User: What chemical problem does this site pose for an antibody?

Model: The target is a TraR/DksA family transcriptional regulator from Aquabacterium sp. Across the site's helices and loops, acidic and basic side chains lie among alanines and other nonpolar groups. A binder has to cover the nonpolar surface without leaving nearby charges short of partners. The structures here are modelled, and every effect on binding is a computed judgement of the interface rather than a measurement.

User: Here are the sequences, numbered sequentially along each chain.

Target: MSVNTVAGQPEHLTPAHLEALRQRMQAQVDELVARDAALRTQLSSEASATANNFLAGAEGALNNESDEEAVALLHHEQGELAALNDALARMRSGHYGWCGACGEAISAARLDAVPEARLCIQCQDASEHLRPG

Starting Fv: VH: EVQLVESGGGLVQPGGSLRLSCAASGFTFNGLGMHWVRQAPGKGLEWVASINLHSGSASYADSVKGRFTISADTSKNTAYLQMNSLRAEDTAVYYCARLAVVSDPFYPGYPSLFLDYWGQGTLVTVSS VL: DIQMTQSPSSLSASVGDRVTITCRASQSIDDYLAWYQQKPGKAPKLLIYSADTLASGVPSRFSGSRSGTDFTLTISSLQPEDFATYYCQQDFPRPLTFGQGTKVEIK

Co-folded model of the target and the binder:
Amino acid sequence: MSVNTVAGQPEHLTPAHLEALRQRMQAQVDELVARDAALRTQLSSEASATANNFLAGAEGALNNESDEEAVALLHHEQGELAALNDALARMRSGHYGWCGACGEAISAARLDAVPEARLCIQCQDASEHLRPG
Amino acid sequence: EVQLVESGGGLVQPGGSLRLSCAASGFTFNGLGMHWVRQAPGKGLEWVASINLHSGSASYADSVKGRFTISADTSKNTAYLQMNSLRAEDTAVYYCARLAVVSDPFYPGYPSLFLDYWGQGTLVTVSS
Amino acid sequence: DIQMTQSPSSLSASVGDRVTITCRASQSIDDYLAWYQQKPGKAPKLLIYSADTLASGVPSRFSGSRSGTDFTLTISSLQPEDFATYYCQQDFPRPLTFGQGTKVEIK
């Protein structure tokens, strides 16, 4: 009941399996939110502002190496958090478990390893090697 | 430049068959996917089929499943749509389009997907 | 399946007008929405991807935005070449769902 089972869910994902994945992802979200808060208490006000900026490249040049490492980690964790929240939204809407590129079901093994995956392993591998032209 | 050119359309009787081709240039055909999208006269866009260019896995709209087959030949930089058991409602301009991927610089494992290049289309008319 | 409902289905406008087209998803699709422009007899052309990012070569008068499941395409000052049909499209969860289109006509 806590997992949407409307038409379009892959047959290989039982309601119990979906709920286990949902709980894992929610725990990961909670952990990332806590880590974000902890990292920000260690940063200068300039470094904290840089971590919030999507355009944080060269503009965010920082005064010490510790802040630079923390800001890079915060940016990565913000991306991971967005992906997890999107996957949880796909579960609520009944659209979880399908590859966005080819339309095939994402394997249970892949979802067990990367619950937030939007692509099957084949499409993900192709996307990481794709070049225009 | 990236170009997609469809061919193979024409007039066919109901129950007949046609094979459409989509020739690609200006990019390596080893990308994620190619899609066929059709547009009936005076109507909107309807997705028809997709193929993953690496795995060969294919997906189809319910309206064509079992009648149409998408395929690709990466050595010729060409995708195909085999259309069998054609019906009057299959009358449309058929476009091929390239799937584009944009990686998130902070979480590249979660890319954005969209159709960045389209061919000019080939008309399929199914009439009795 | 996700349905994309565009509104309005058509509108009449003058050069220089601000035009707003809305696309509503029947379910959450995050930012995975694109906008396309299609002129009569031509293929669709990508305008915006990821809800708000302009494709290369698209004039800055075009913009996109999202509020929940509502997505908006805005043309800040309509030009003669902008009279066309506009489609929204999402690629998730499987594979492509298009809106029914919005025809922008000269008044």

The starting Fv is the first baseline. What is the expected outcome of VH T28H in CDR-H1 together with VH P108N in CDR-H3?

Model: Binding is likely impaired, so the baseline stays. VH Thr28 has no stable contact with the target, and VH Pro108 only grazes target Gln124. The variant cannot be placed reliably, and those sparse contacts don't explain why. Losing proline's rigidity may loosen the loop, but the two swaps are not separated.

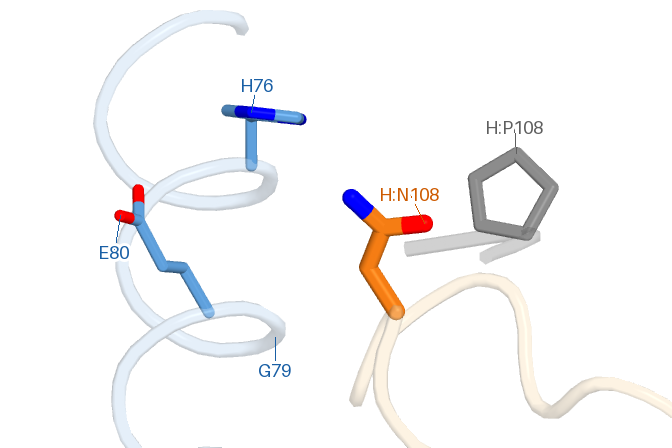
VH P108N is overlaid on the baseline pose near target His76, Gly79 and Glu80, with the old side chain gray, the new one orange and target residues blue. Each close-up shows one of several predicted models, with close polar atoms joined by dashes; only those that persist from model to model count as bonds in the text.

User: Is binding enhanced by VH Y110E in CDR-H3, combined with VL D30H in CDR-L1 and VL F92D in CDR-L3?

Model: No, it is predicted to be diminished, and the baseline stands. VH Tyr110 lies against target Ala83, Asp86, Glu116 and Arg118, hydrogen bonding to Asp86 and Arg90. VL Phe92 rests on target Arg90, and VL Asp30 sits near the like charge of target Asp86. The variant has no dependable pose. Trading aromatic rings for carboxylates beside an already acidic patch plausibly costs more than removing VL Asp30 could repay.

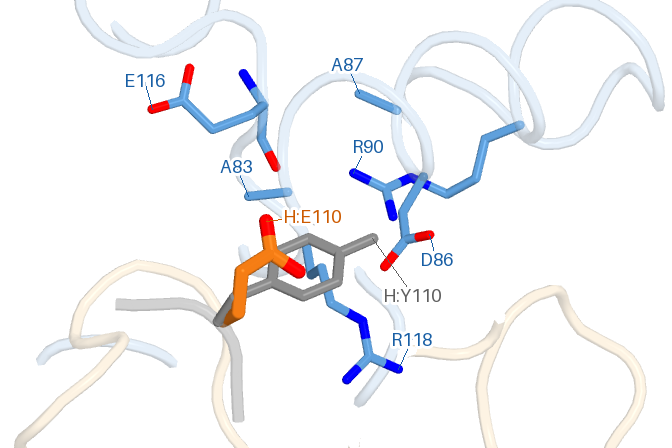
VH Y110E is shown with target Ala83, Asp86, Arg90, Glu116 and Arg118.

User: Does affinity rise or fall with VH H54W in CDR-H2, plus VH Y110H and P111H in CDR-H3?

Model: Predicted affinity rises, and this becomes the baseline. VH His54 touches target Ala126, whereas the larger tryptophan reaches Gln122 and Cys123. VH His110 keeps target Ala83 and the hydrogen bond to Asp86, but gives up tyrosine's other contacts. VH His111 preserves proline's contact with target Leu119 and its backbone hydrogen bond to Arg118, while adding Gln124. Wider coverage of the helix bearing Gln122 and Gln124 may be the benefit, though no single swap can claim it.

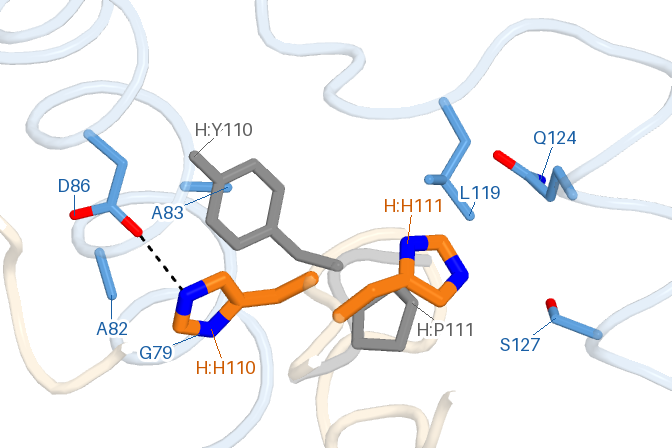
VH Y110H and P111H are shown with target Ala83, Asp86, Leu119 and Gln124.

User: Is VH G109N, in CDR-H3, a favourable swap?

Model: Yes, the prediction is favourable, and it carries forward. Glycine makes no lasting contact here, while asparagine settles against target Val114. Since the swap comes alone, the gain is its own, probably from filling unused space and perhaps from making the backbone less flexible.

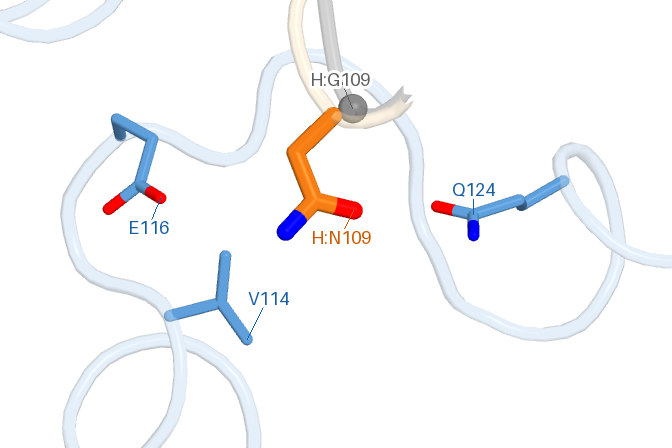
VH G109N is shown with target Val114, Glu116 and Gln124.

User: What is expected of VH S112P, further along that loop?

Model: Binding is likely much impaired, so the serine stays. It only brushes target Arg118, yet with proline the model finds no convincing arrangement of the complex. Proline restricts the backbone and removes its amide hydrogen, which could distort the stretch where VH His111 and Leu113 meet target Leu119.

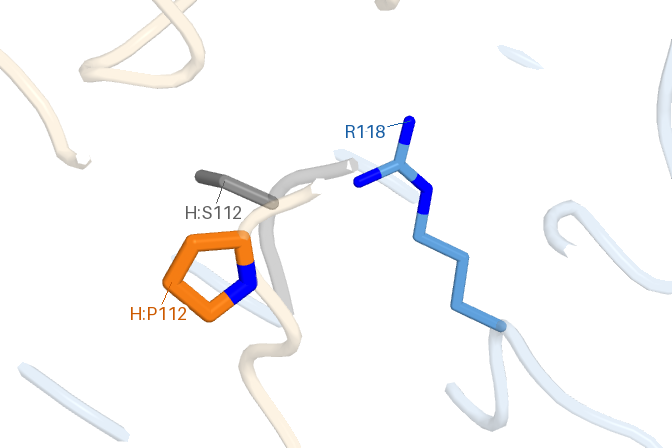
VH S112P is shown beside target Arg118.

User: Does VH F106Y in CDR-H3, with VL Y32N in CDR-L1, enhance binding?

Model: Yes, it is enhanced in the prediction, and both swaps join the baseline. VH Tyr106 lies on target His75 just as phenylalanine does. The clearer change is at VL 32, where tyrosine leans on target Asp86 and Arg118 but asparagine hydrogen bonds to both. An amide can donate to an acid and accept from a base, which suits this pair. VH Ser57 also gains a hydrogen bond to the backbone of target Cys102. The trial does not apportion the credit.

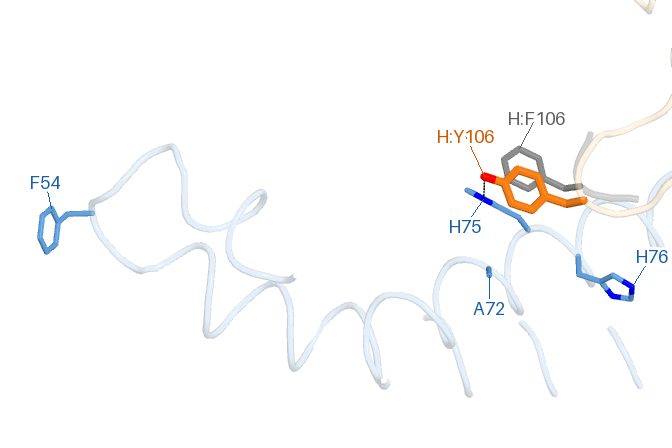
VH F106Y is shown with target Ala72, His75 and His76.

User: Does VL N32D lose or gain affinity?

Model: Neither, as computed, so asparagine remains. Aspartate replaces the hydrogen bonds to target Asp86 and Arg118 with a salt bridge to Arg118, but brings its negative charge close to Asp86. Attraction and repulsion may roughly cancel. Elsewhere, VH Trp54 loses a contact with target Ala126.

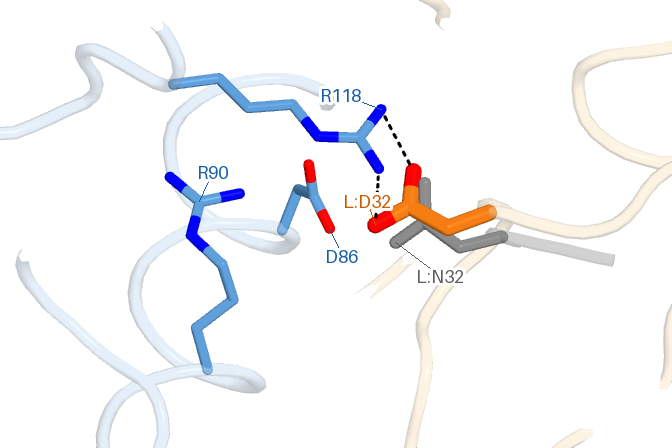
VL N32D is shown with target Asp86, Arg90 and Arg118.

User: Is VH L99G, at the base of CDR-H3, favourable?

Model: No, it is predicted to be strongly unfavourable, and leucine is kept. VH Leu99 makes a nonpolar contact with target Ala101, and without that side chain the pose becomes uncertain. So large an effect from a modest contact suggests that leucine also supports the loop.

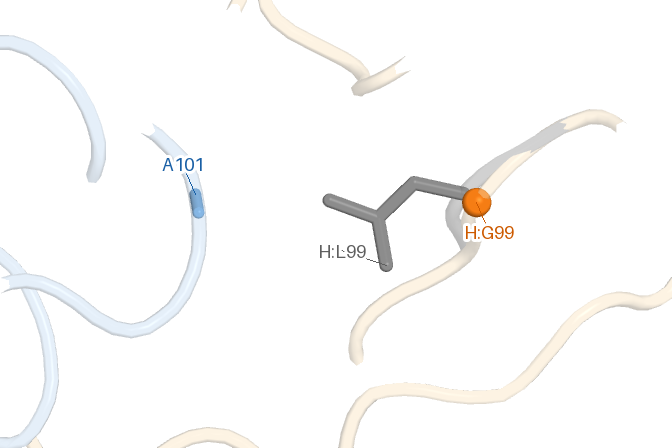
VH L99G is overlaid on the baseline pose beside target Ala101.

User: What is the expected outcome of VH H110Y, which restores the starting residue?

Model: Binding is likely improved, and tyrosine enters the baseline. Both rings lie on target Ala82 and Ala83, so the partners alone don't explain it, though the larger ring may cover these small side chains better. VL Phe92 gains a backbone hydrogen bond to target Arg90, while VH Leu32 loses touch with target Ala126. The result hints that the earlier triple swap owed its gain to its other members.

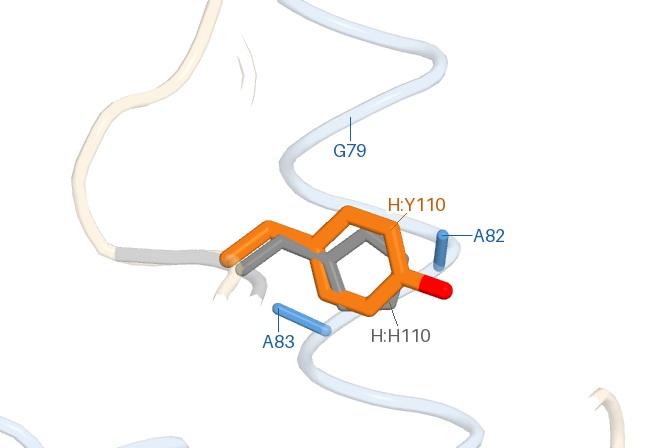
VH H110Y is shown with target Gly79, Ala82 and Ala83.

User: Is binding enhanced by VH S103F and H111V, both in CDR-H3?

Model: No, predicted binding is essentially unaltered, and neither swap is kept. VH Ser103 has no regular partner, while phenylalanine reaches target Ser127, Glu128 and Arg131. VH Val111 retains histidine's contact with target Leu119 but not Gln124. New hydrogen bonds join VH Asn109 to target Glu116 and VL Arg94 to the backbone of target Cys102, but the salt bridge from VL Asp91 to target Arg118 disappears. Gains and losses may offset each other.

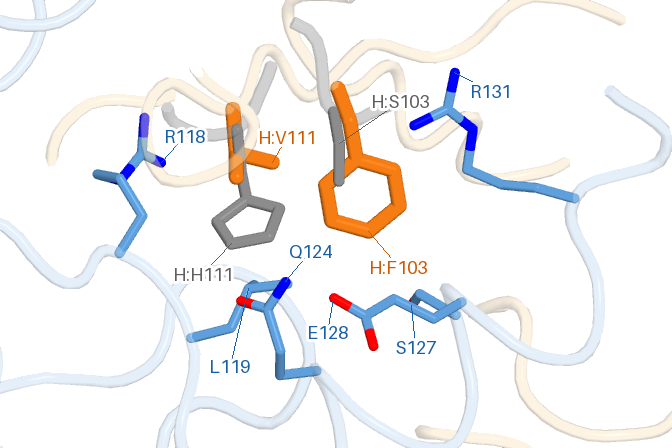
VH H111V and S103F are shown with target Leu119, Gln124, Ser127, Glu128 and Arg131.

User: Does affinity go up or down with VL D30S, in CDR-L1?

Model: It is expected to stay about level, so the baseline holds. Serine touches target Asp86 without aspartate's like charge, which ought to help. However, VL Asp91 again loses its salt bridge to target Arg118. Either that offsets the relief, or the repulsion is mild to begin with.

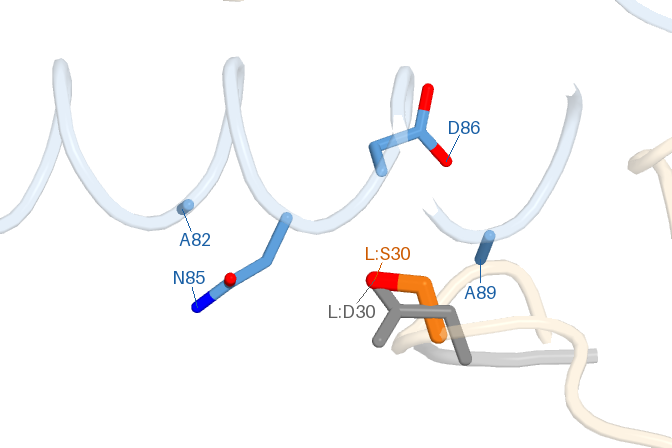
VL D30S is shown with target Ala82, Asn85, Asp86 and Ala89.

User: Is VH S57H, in CDR-H2, a favourable swap?

Model: It is neutral in the prediction and is not adopted. Serine both touches and hydrogen bonds to target Glu104, while histidine keeps only the touch. VH Tyr106 also slips away from target Ala72 and His76. These contacts appear dispensable, or the larger ring makes up for them.

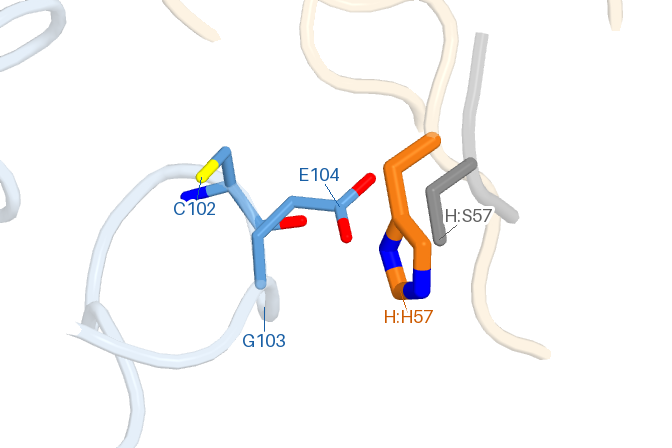
VH S57H is shown with target Cys102, Gly103 and Glu104.

User: What is expected of VH Y107R in CDR-H3 with VL F92M in CDR-L3?

Model: Binding is likely far weaker, and the baseline stays. VH Tyr107 spans target His76, Gly79, Glu80 and Ala83 and hydrogen bonds to Glu116. Arginine retains only Gly79, despite the acids nearby. VL Met92 keeps target Ala89 and Arg90 but loses phenylalanine's reach to Ser93 and His95, along with the backbone hydrogen bond to Arg90. VH Tyr106 and His111 also shed contacts, although VH Tyr110 picks up target Asp86. Flexible chains seem poor substitutes for flat rings here, but either swap could dominate.

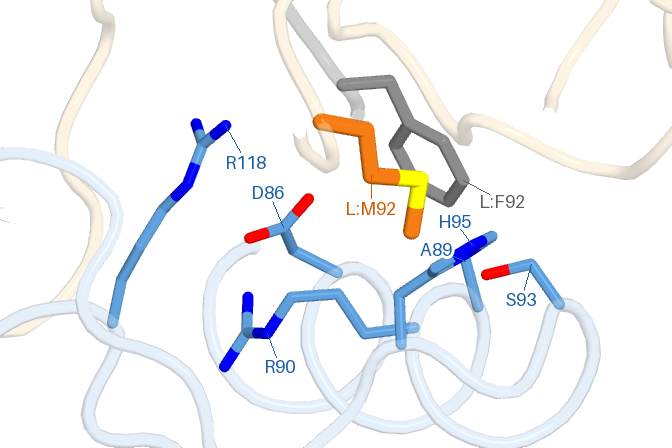
VL F92M is shown with target Ala89, Arg90, Ser93 and His95.

User: Does VH N30Q in CDR-H1, with VH Y107N, enhance binding?

Model: No, predicted binding is sharply diminished, and both are dropped. VH 30 only skims target Leu130 with either residue, and glutamine loses a faint contact with Ala126. VH Asn107 touches target Gly79 and Glu80 and hydrogen bonds to the Gly79 backbone, but lets go of His76, Ala83 and Glu116. VH Leu32 gains target Ala101 and Ala126, while VH Tyr106 loses Ala72. Losing the ring at VH 107 is the likelier cause, since both variants lacking it fare much worse, though neither tests it alone.

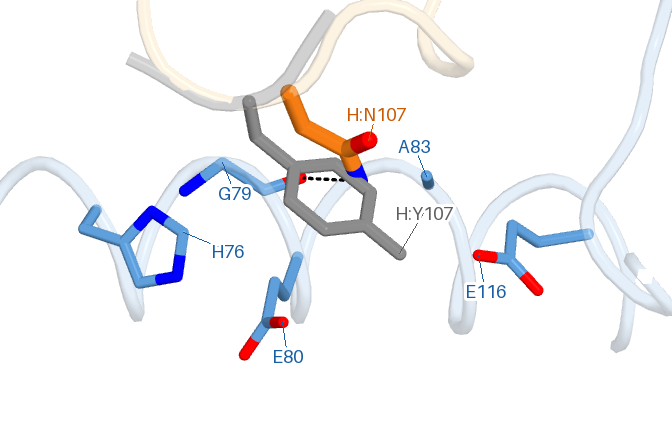
VH Y107N is shown with target His76, Gly79, Glu80, Ala83 and Glu116.

User: Which design is best overall?

Model: It is the baseline carrying VH H54W, F106Y, G109N and P111H with VL Y32N, and with the original tyrosine back at VH 110. Its modelled interface is confident, and it is predicted to bind far better than the starting Fv.

Final Fv: VH: EVQLVESGGGLVQPGGSLRLSCAASGFTFNGLGMHWVRQAPGKGLEWVASINLWSGSASYADSVKGRFTISADTSKNTAYLQMNSLRAEDTAVYYCARLAVVSDPYYPNYHSLFLDYWGQGTLVTVSS VL: DIQMTQSPSSLSASVGDRVTITCRASQSIDDNLAWYQQKPGKAPKLLIYSADTLASGVPSRFSGSRSGTDFTLTISSLQPEDFATYYCQQDFPRPLTFGQGTKVEIK

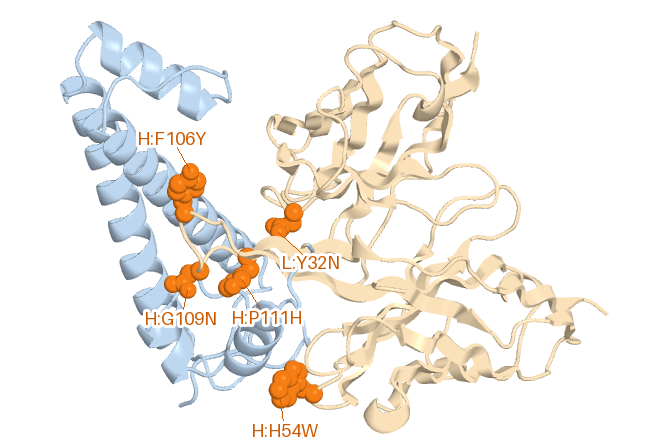
The final complex is shown with the target pale blue, the binder pale orange and side chains that differ from the start as orange spheres.

User: What does this target want from a binder?

Model: The predictions favour aromatic rings along the target helix running from His75 to Ser93: VH Tyr107 reaching across to Glu116, VH Tyr110 over the alanines, and VL Phe92 by Arg90 and His95. They also favour leucine at VH 99 against target Ala101 and asparagine at VH 109 against Val114. Near target Asp86 and Arg118, asparagine or aspartate serves at VL 32. VH Trp54, Tyr106 and His111 belong to improved combinations, with their individual contributions unresolved, while VH 57 and VL 30 tolerate the swaps tried.

The predictions argue against proline at VH 112 and glycine at VH 99. With less certainty, they also discourage replacing the rings at VH 107, VH 110 and VL 92 with charged, small or flexible side chains.